Interviewer: The target is telomeric repeat-binding factor 2-interacting protein 1 from Anoplura, possibly a single domain of it: MNSNQNIKSKREEEKEISKGYTLEEDVAIVNYITDKKRYLHASGIQVWKNAEKIKICPGRSYLSMKERYRKTILKNIKSYKIDKNLICKILEFQRATQAGKRIIRLKELQS

The starting nanobody, numbered sequentially like the target, is: DVQLQASGGGSVQAGGSLRLSCVASQNIVSNYVMGWYRQVPGSQRERVALILNGVINYAGSVEGRFTISRDNAKNSIYLQMNNLKPEDSAVYYCRAVRGRVYWGQGTQVTVSS

Predicted starting complex, target first:
């Protein structure tokens, strides 16, 4: 490993820490949420506490990852090359959650 | 401690195809965000494609022409590059990320018009 590669790697890590989520971190969140149908539980906190515990994005808190998913990843979910049926299910769940928030109890979604 | 070995570069005429391979020294392909980056002399490395399991992302300039894939049993990822253009000429690097970043050595791709 020469010094130029070490300098570049350090700058990339610093940008990840000092600015915001990287695309790699977003990919890790998408992978986590699509695995085991975790998107069905993404409005709660326990699925994100597990994401933090297993360090899908080392250094990120569970609340930070939940907000990144809600505010950014969901809005851009179609830009990822994942199974189109899975995209449809994620978006259908998102719409159902918005349309019936008070009627759909979190206990029923968490079971 | 993670070592990445990239191969498959070479020279090809525009419109041609090449397939890059990257082998990891440890079984990390299912848990790390793997990817391909490329660099033209005098420029910063740029993302080409990322993969983690069934989640893939491409740079817009290569979408539809390049395909990233993985083989977990061989601890490997691949980049199938079709309809190559002179603008694709670069040194291509394999990268693995899970908090820490690991780079492979580059493999040269040269596309002549």
């Amino acid at each position: 490993m020469n010094s130029n590669q070490n300098i570049k790697s350090k700058r990339e890590e610093e940008k990840e820490i000092s600015k915001g989520y990287t695309l790699e971190e977003d990919v890790a969140i998408v992978n986590y949420i699509t695995d085991k149908k975790r998107y069905l539980h993404a409005s709660g906190i326990q699925v994100w506490k597990n994401a933090e515990k297993i360090k899908i994005c080392p250094g990120r808190s569970y609340l930070s990852m939940k907000e990144r998913y809600r505010k950014t990843i969901l809005k851009n979910i179609k830009s990822y090359k994942i199974d189109k049926n899975l995209i449809c299910k994620i978006l259908e769940f998102q719409r159902a959650t918005q349309a019936g928030k008070r009627i759909i109890r979190l206990k029923e979604l968490q079971s | 401690d993670v070592q990445l070995q990239a191969s498959g570069g070479g020279s090809v005429q525009a419109g041609g195809s090449l397939r890059l391979s990257c082998v990891a020294s440890q079984n990390i392909v299912s848990n790390y965000v793997m990817g391909w980056y490329r660099q033209v002399p005098g420029s910063q490395r740029e993302r080409v494609a990322l993969i983690l399991n069934g989640v893939i992302n491409y740079a817009g300039s290569v979408e539809g022409r390049f395909t990233i894939s993985r083989d977990n049993a061989k601890n490997s990822i691949y980049l199938q590059m079709n309809n190559l253009k002179p603008e694709d000429s670069a040194v291509y690097y394999c990268r693995a990320v899970r908090g820490r970043v690991y780079w492979g050595q580059g493999t040269q791709v040269t596309v002549s018009s």

Designer: Every structure and outcome here is a computed prediction, with nothing measured at the bench.

Interviewer: What does glycine in place of the binder's Asn57 do?

Designer: It is expected to hurt badly. Asn57, in CDR2, rests against the target's Leu23, and the mutant has no reliable modelled pose. Glycine removes that side chain and may also loosen the loop.

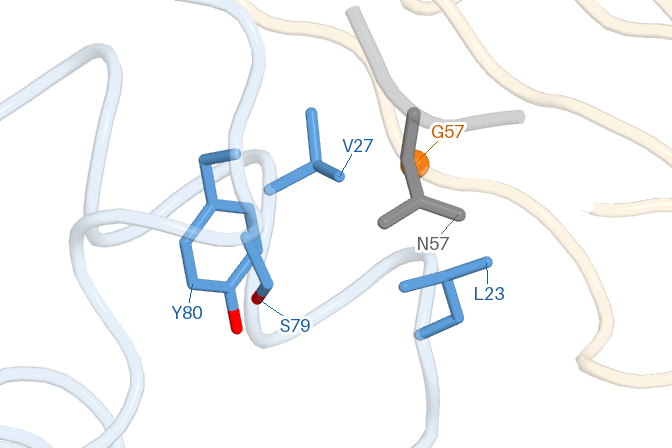
Glycine in place of Asn57 near target Leu23, Val27, Ser79 and Tyr80, with old side chains gray, new ones orange and target residues blue. Here and below, any dashes link polar atoms that lie close in one sampled model; the text goes by what most predictions agree on, which may be fewer bonds.

Interviewer: What about lysine in place of Leu52, with histidine in place of Val55?

Designer: A large predicted loss, again without a dependable pose. In the parent, Leu52 touches the target's Ala28 and Asn31, while Val55 nestles among Val27, Val30, Asn31, Tyr80 and Ile82. Polar replacements may suit this mostly greasy patch poorly, but their effects can't be separated.

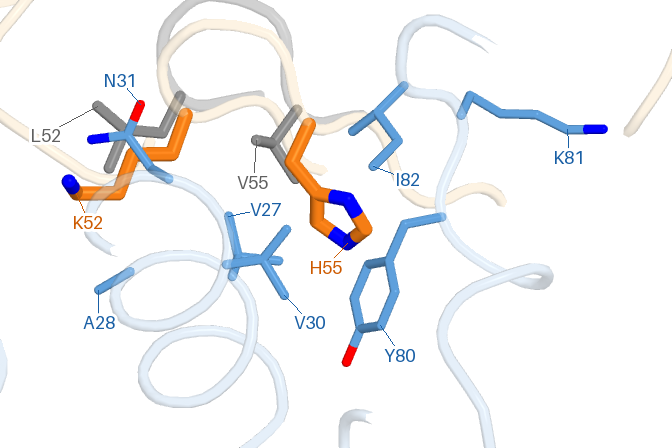
Lysine and histidine in place of Leu52 and Val55, overlaid on the parent's pose near target Val27, Ala28, Asn31 and Ile82.

Interviewer: And phenylalanine in place of Val55, plus glycine in place of Tyr58?

Designer: This is expected to be a much weaker binder, and no convincing pose emerges. The ring may overfill valine's site, while glycine gives up Tyr58's contact with the target's Lys81. Either could be responsible.

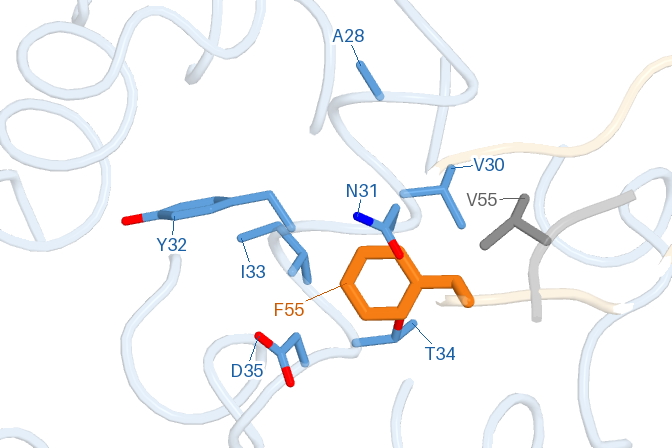
Phenylalanine in place of Val55, overlaid on the parent's pose near target Val30, Asn31 and Thr34.

Interviewer: How does isoleucine in place of Asn57 fare?

Designer: It is expected to help. Isoleucine keeps the contact with the target's Leu23 and adds Val27 and Tyr80, so a hydrophobic side chain seems to cover this surface better than an amide. This mutant becomes the parent.

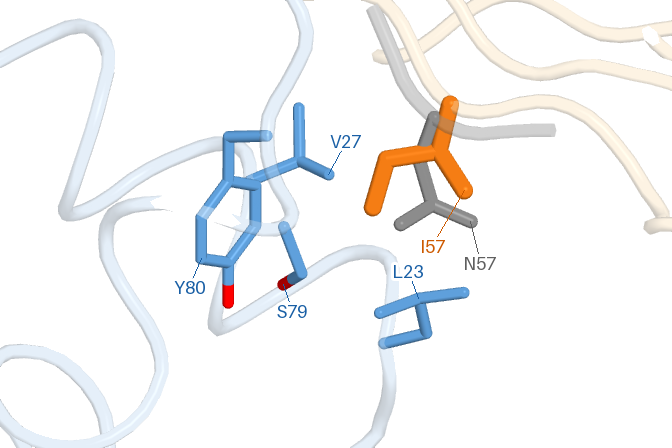
Isoleucine in place of Asn57, beside target Leu23, Val27, Ser79 and Tyr80.

Interviewer: Take isoleucine in place of Val33, with aspartate in place of Asn53.

Designer: The predicted loss is large, and the nanobody docks differently. Val33, in CDR1, sits against the target's Glu24 and Val27, whereas Ile33 meets Cys88, Lys89 and Glu92. Asp53 trades asparagine's hydrogen bond to target Asn31 for one to Tyr39 and salt bridges with Lys37 and Lys89. New contacts evidently need not mean a better interface, though neither change can be blamed alone.

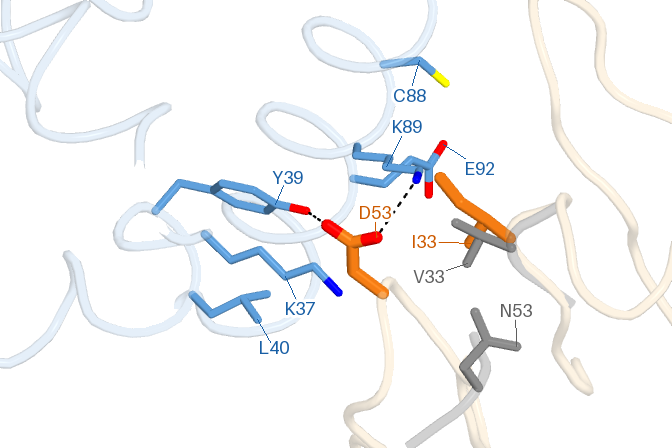
Isoleucine and aspartate in place of Val33 and Asn53, with the parent overlaid on the new pose near target Lys37, Tyr39, Lys89 and Glu92.

Interviewer: What of aspartate in place of Ile57, and phenylalanine in place of Arg98?

Designer: Together they are expected to hurt severely, leaving the pose uncertain. Aspartate brings charge to a hydrophobic site. Arg98, in CDR3, touches the target's Pro58 and hydrogen-bonds to the backbone of its Ile54 and Lys55, bonds a phenyl ring cannot make. Both are plausible causes.

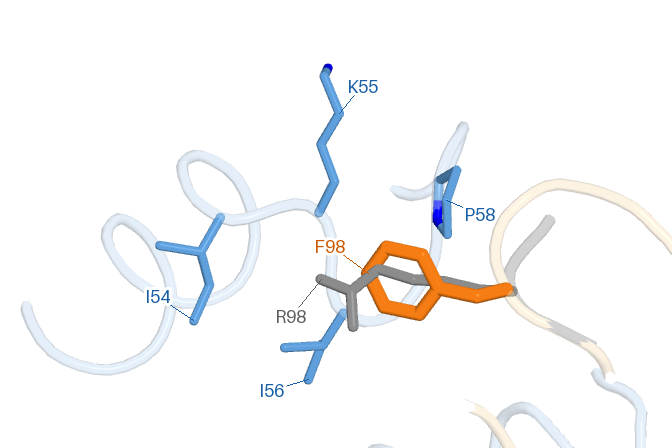
Phenylalanine in place of Arg98, overlaid on the parent's pose near target Ile54, Lys55 and Pro58.

Interviewer: Does leucine in place of Gly54 matter?

Designer: Predicted binding is about the same. Like glycine, leucine only grazes the target's Lys81 and Ile82, apparently finding nothing to grip. The parent stays.

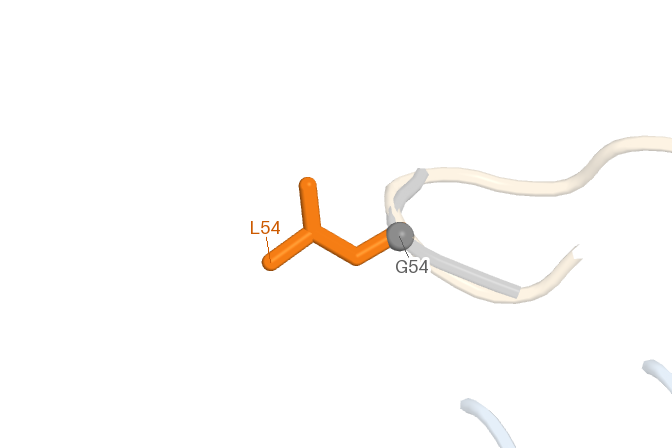
Leucine in place of Gly54, with no target residue near enough to draw.

Interviewer: And leucine in place of Val55?

Designer: That mutant is expected to be a far weaker binder. Leucine still touches the target's Val27, Val30 and Asn31, but loses Tyr80 and Ile82. The binder's Ile56 also loses its packing and backbone hydrogen bond with target Lys81, and Leu52 picks up target Val27 as Ile57 leaves it. The longer side chain probably pries this part of CDR2 away.

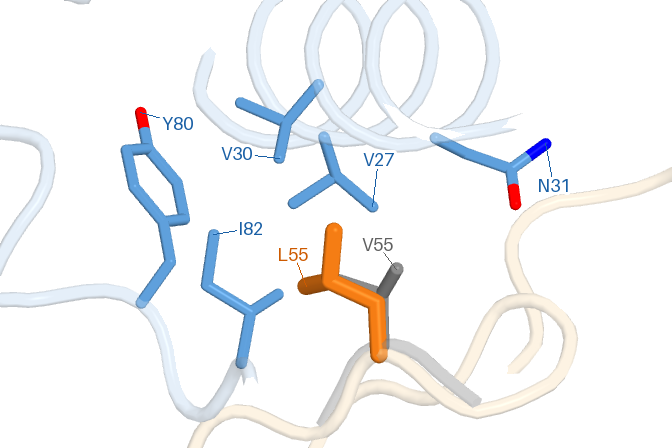
Leucine in place of Val55, with the parent overlaid on the new pose near target Val27, Val30, Asn31, Tyr80 and Ile82.

Interviewer: What happens with isoleucine in place of Leu52?

Designer: A steep predicted loss, with no trustworthy pose. Isoleucine is leucine's size but branches nearer the backbone, which may spoil the fit against the target's Ala28 and Asn31.

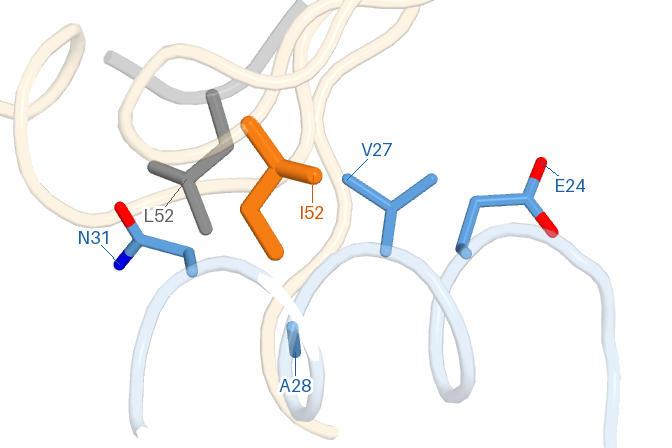
Isoleucine in place of Leu52, overlaid on the parent's pose near target Glu24, Val27, Ala28 and Asn31.

Interviewer: How about tryptophan in place of Val55?

Designer: It is expected to hurt greatly, and the nanobody finds no settled position. Every replacement so far is larger than valine, suggesting little spare room between the target's Val30 and Ile82.

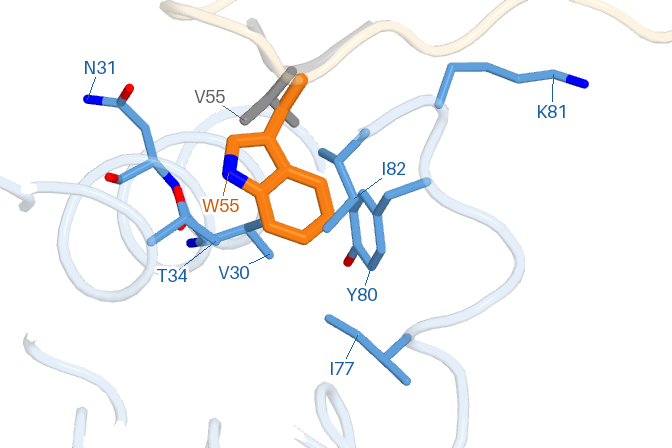
Tryptophan in place of Val55, overlaid on the parent's pose near target Val30, Asn31, Tyr80 and Ile82.

Interviewer: And tryptophan in place of Gly54?

Designer: That is a predicted gain. Where glycine merely skims the target, tryptophan hydrogen-bonds to its Thr34 and lies against Asp35. The long indole, with its hydrogen-bond donor, seems to offer what leucine cannot. The parent now carries both Trp54 and Ile57.

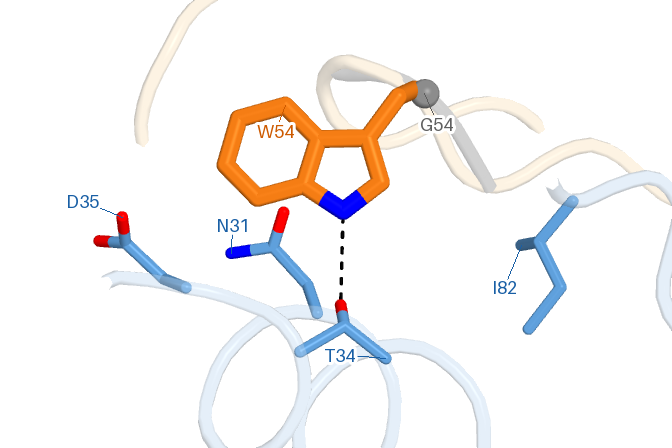
Tryptophan in place of Gly54, beside target Asn31, Thr34, Asp35 and Ile82.

Interviewer: What does valine in place of Leu52 give?

Designer: A much weaker binder, by prediction. Valine keeps the target's Asn31 but touches Val27 instead of Ala28, which the binder's Val33 takes over. Ile57 loses target Val27, and Arg98 loses target Pro58 and its bond to Lys55. Valine branches early, like isoleucine, so leucine's shape may be what seats the loops.

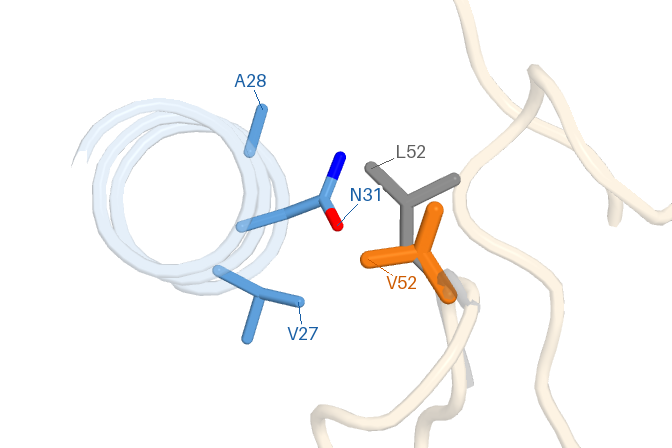
Valine in place of Leu52, beside target Val27, Ala28 and Asn31.

Interviewer: Consider threonine in place of Asn53.

Designer: It is expected to hurt. Threonine preserves both the packing and the hydrogen bond with the target's Asn31, although the binder's Ile57 slips off target Val27. The local contacts don't explain this result.

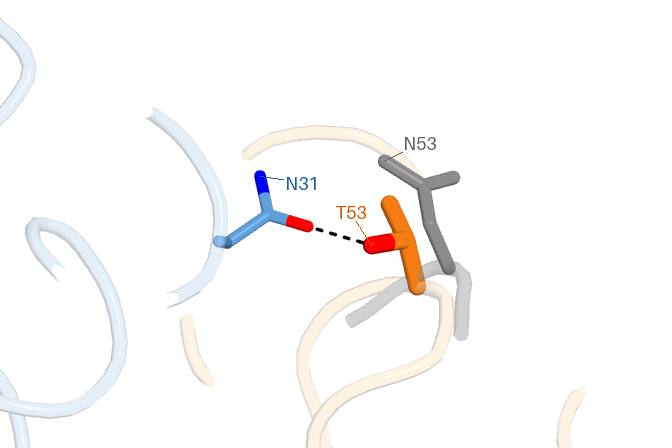
Threonine in place of Asn53, beside target Asn31.

Interviewer: What about methionine in place of Ile57?

Designer: No real difference is predicted. Methionine keeps the target's Leu23 and Tyr80 and swaps Val27 for Ser79, apparently an even trade. The parent keeps isoleucine.

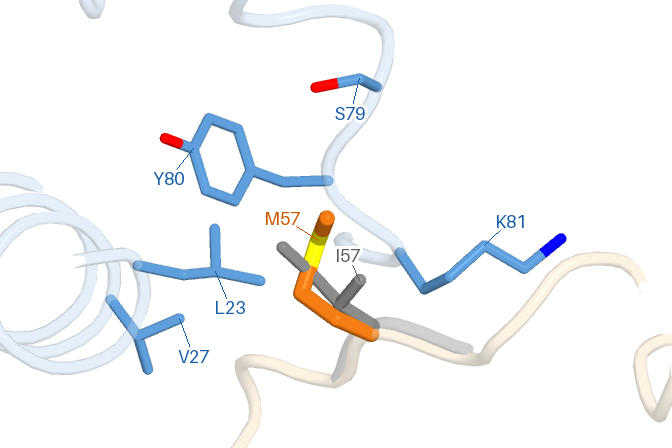
Methionine in place of Ile57, beside target Leu23, Val27, Ser79 and Tyr80.

Interviewer: And leucine in place of Ile57, with lysine in place of Arg95?

Designer: This mutant is expected to be a stronger binder, and becomes the parent. Leucine retains the target's Leu23, Val27 and Tyr80 while adding Ser79. Lysine, in CDR3, maintains arginine's salt bridge to target Glu24. The binder's Val33 and Leu50 gain target Ala28 and Val27 respectively, while Arg98 loses Pro58. Fuller packing may explain the result, but the credit belongs to the pair.

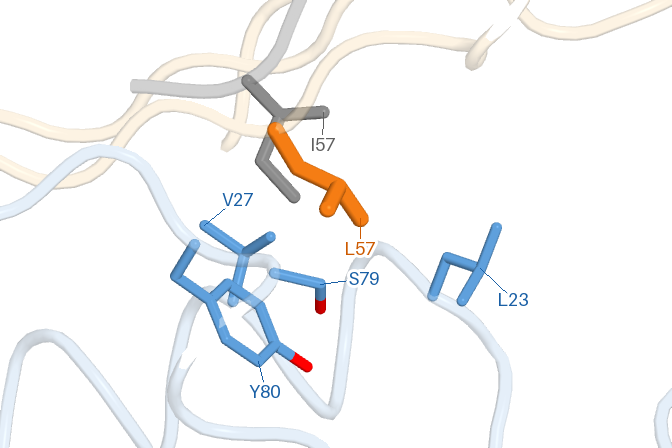
Leucine in place of Ile57, beside target Leu23, Val27, Ser79 and Tyr80.

Interviewer: How does valine in place of Ile56 do alongside leucine in place of Arg100?

Designer: Neither a gain nor a loss is predicted, so the parent stands. Valine keeps the packing and backbone hydrogen bond with the target's Lys81. Arg100, in CDR3, sits near the like-charged target Arg11; leucine removes that possible repulsion but makes no lasting contact.

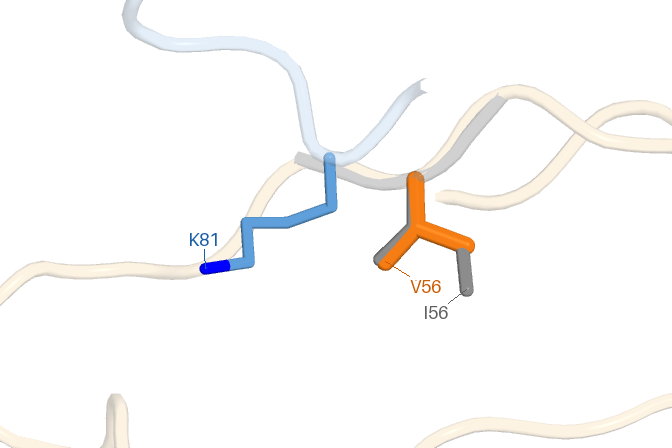
Valine in place of Ile56 in the double mutant, beside target Lys81.

Interviewer: And valine in place of Ile56 alone?

Designer: It is expected to make little difference, and isn't kept. The contacts with the target's Lys81 persist, as suits a bond made through the backbone. This suggests the Arg100 change is roughly neutral too.

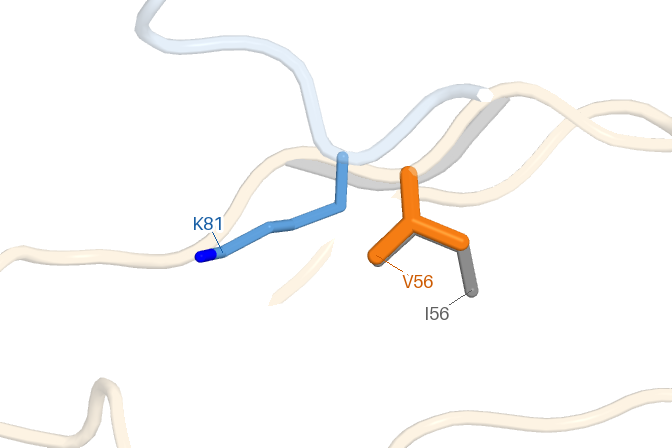
Valine in place of Ile56 alone, beside target Lys81.

Interviewer: Which design comes out best overall?

Designer: The one carrying Trp54, Leu57 and Lys95. It has a confident modelled interface and is expected to be a much stronger binder than the start: DVQLQASGGGSVQAGGSLRLSCVASQNIVSNYVMGWYRQVPGSQRERVALILNWVILYAGSVEGRFTISRDNAKNSIYLQMNNLKPEDSAVYYCKAVRGRVYWGQGTQVTVSS

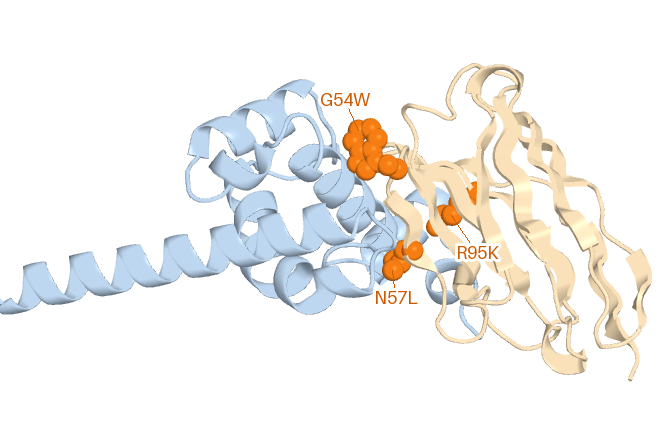
The final complex, with the target pale blue, the binder pale orange and side chains differing from the start as orange spheres.

Interviewer: So what does this target want from a binder?

Designer: The predictions favor a close-fitting CDR2. That means leucine at binder position 52 against the target's Ala28 and Asn31, asparagine at 53 bonding to Asn31, and tryptophan at 54 reaching Thr34 and Asp35. Position 55 favors compact valine among the target's Val27, Val30 and Ile82. Position 56 takes isoleucine or valine, its backbone paired with target Lys81. Position 57 favors a sizeable hydrophobic side chain over the target's Leu23, Val27 and Tyr80.

In CDR3, the best model keeps a positive charge at 95 for target Glu24, which framework Tyr37 also hydrogen-bonds, and Arg98 bonding to the target's backbone, though neither position is changed in isolation.

The predictions argue against anything bulkier than valine at 55, early branching at 52, threonine at 53 and glycine at 57. Charged replacements at 52, 53 and 57 also look risky, although they appear only in double mutants.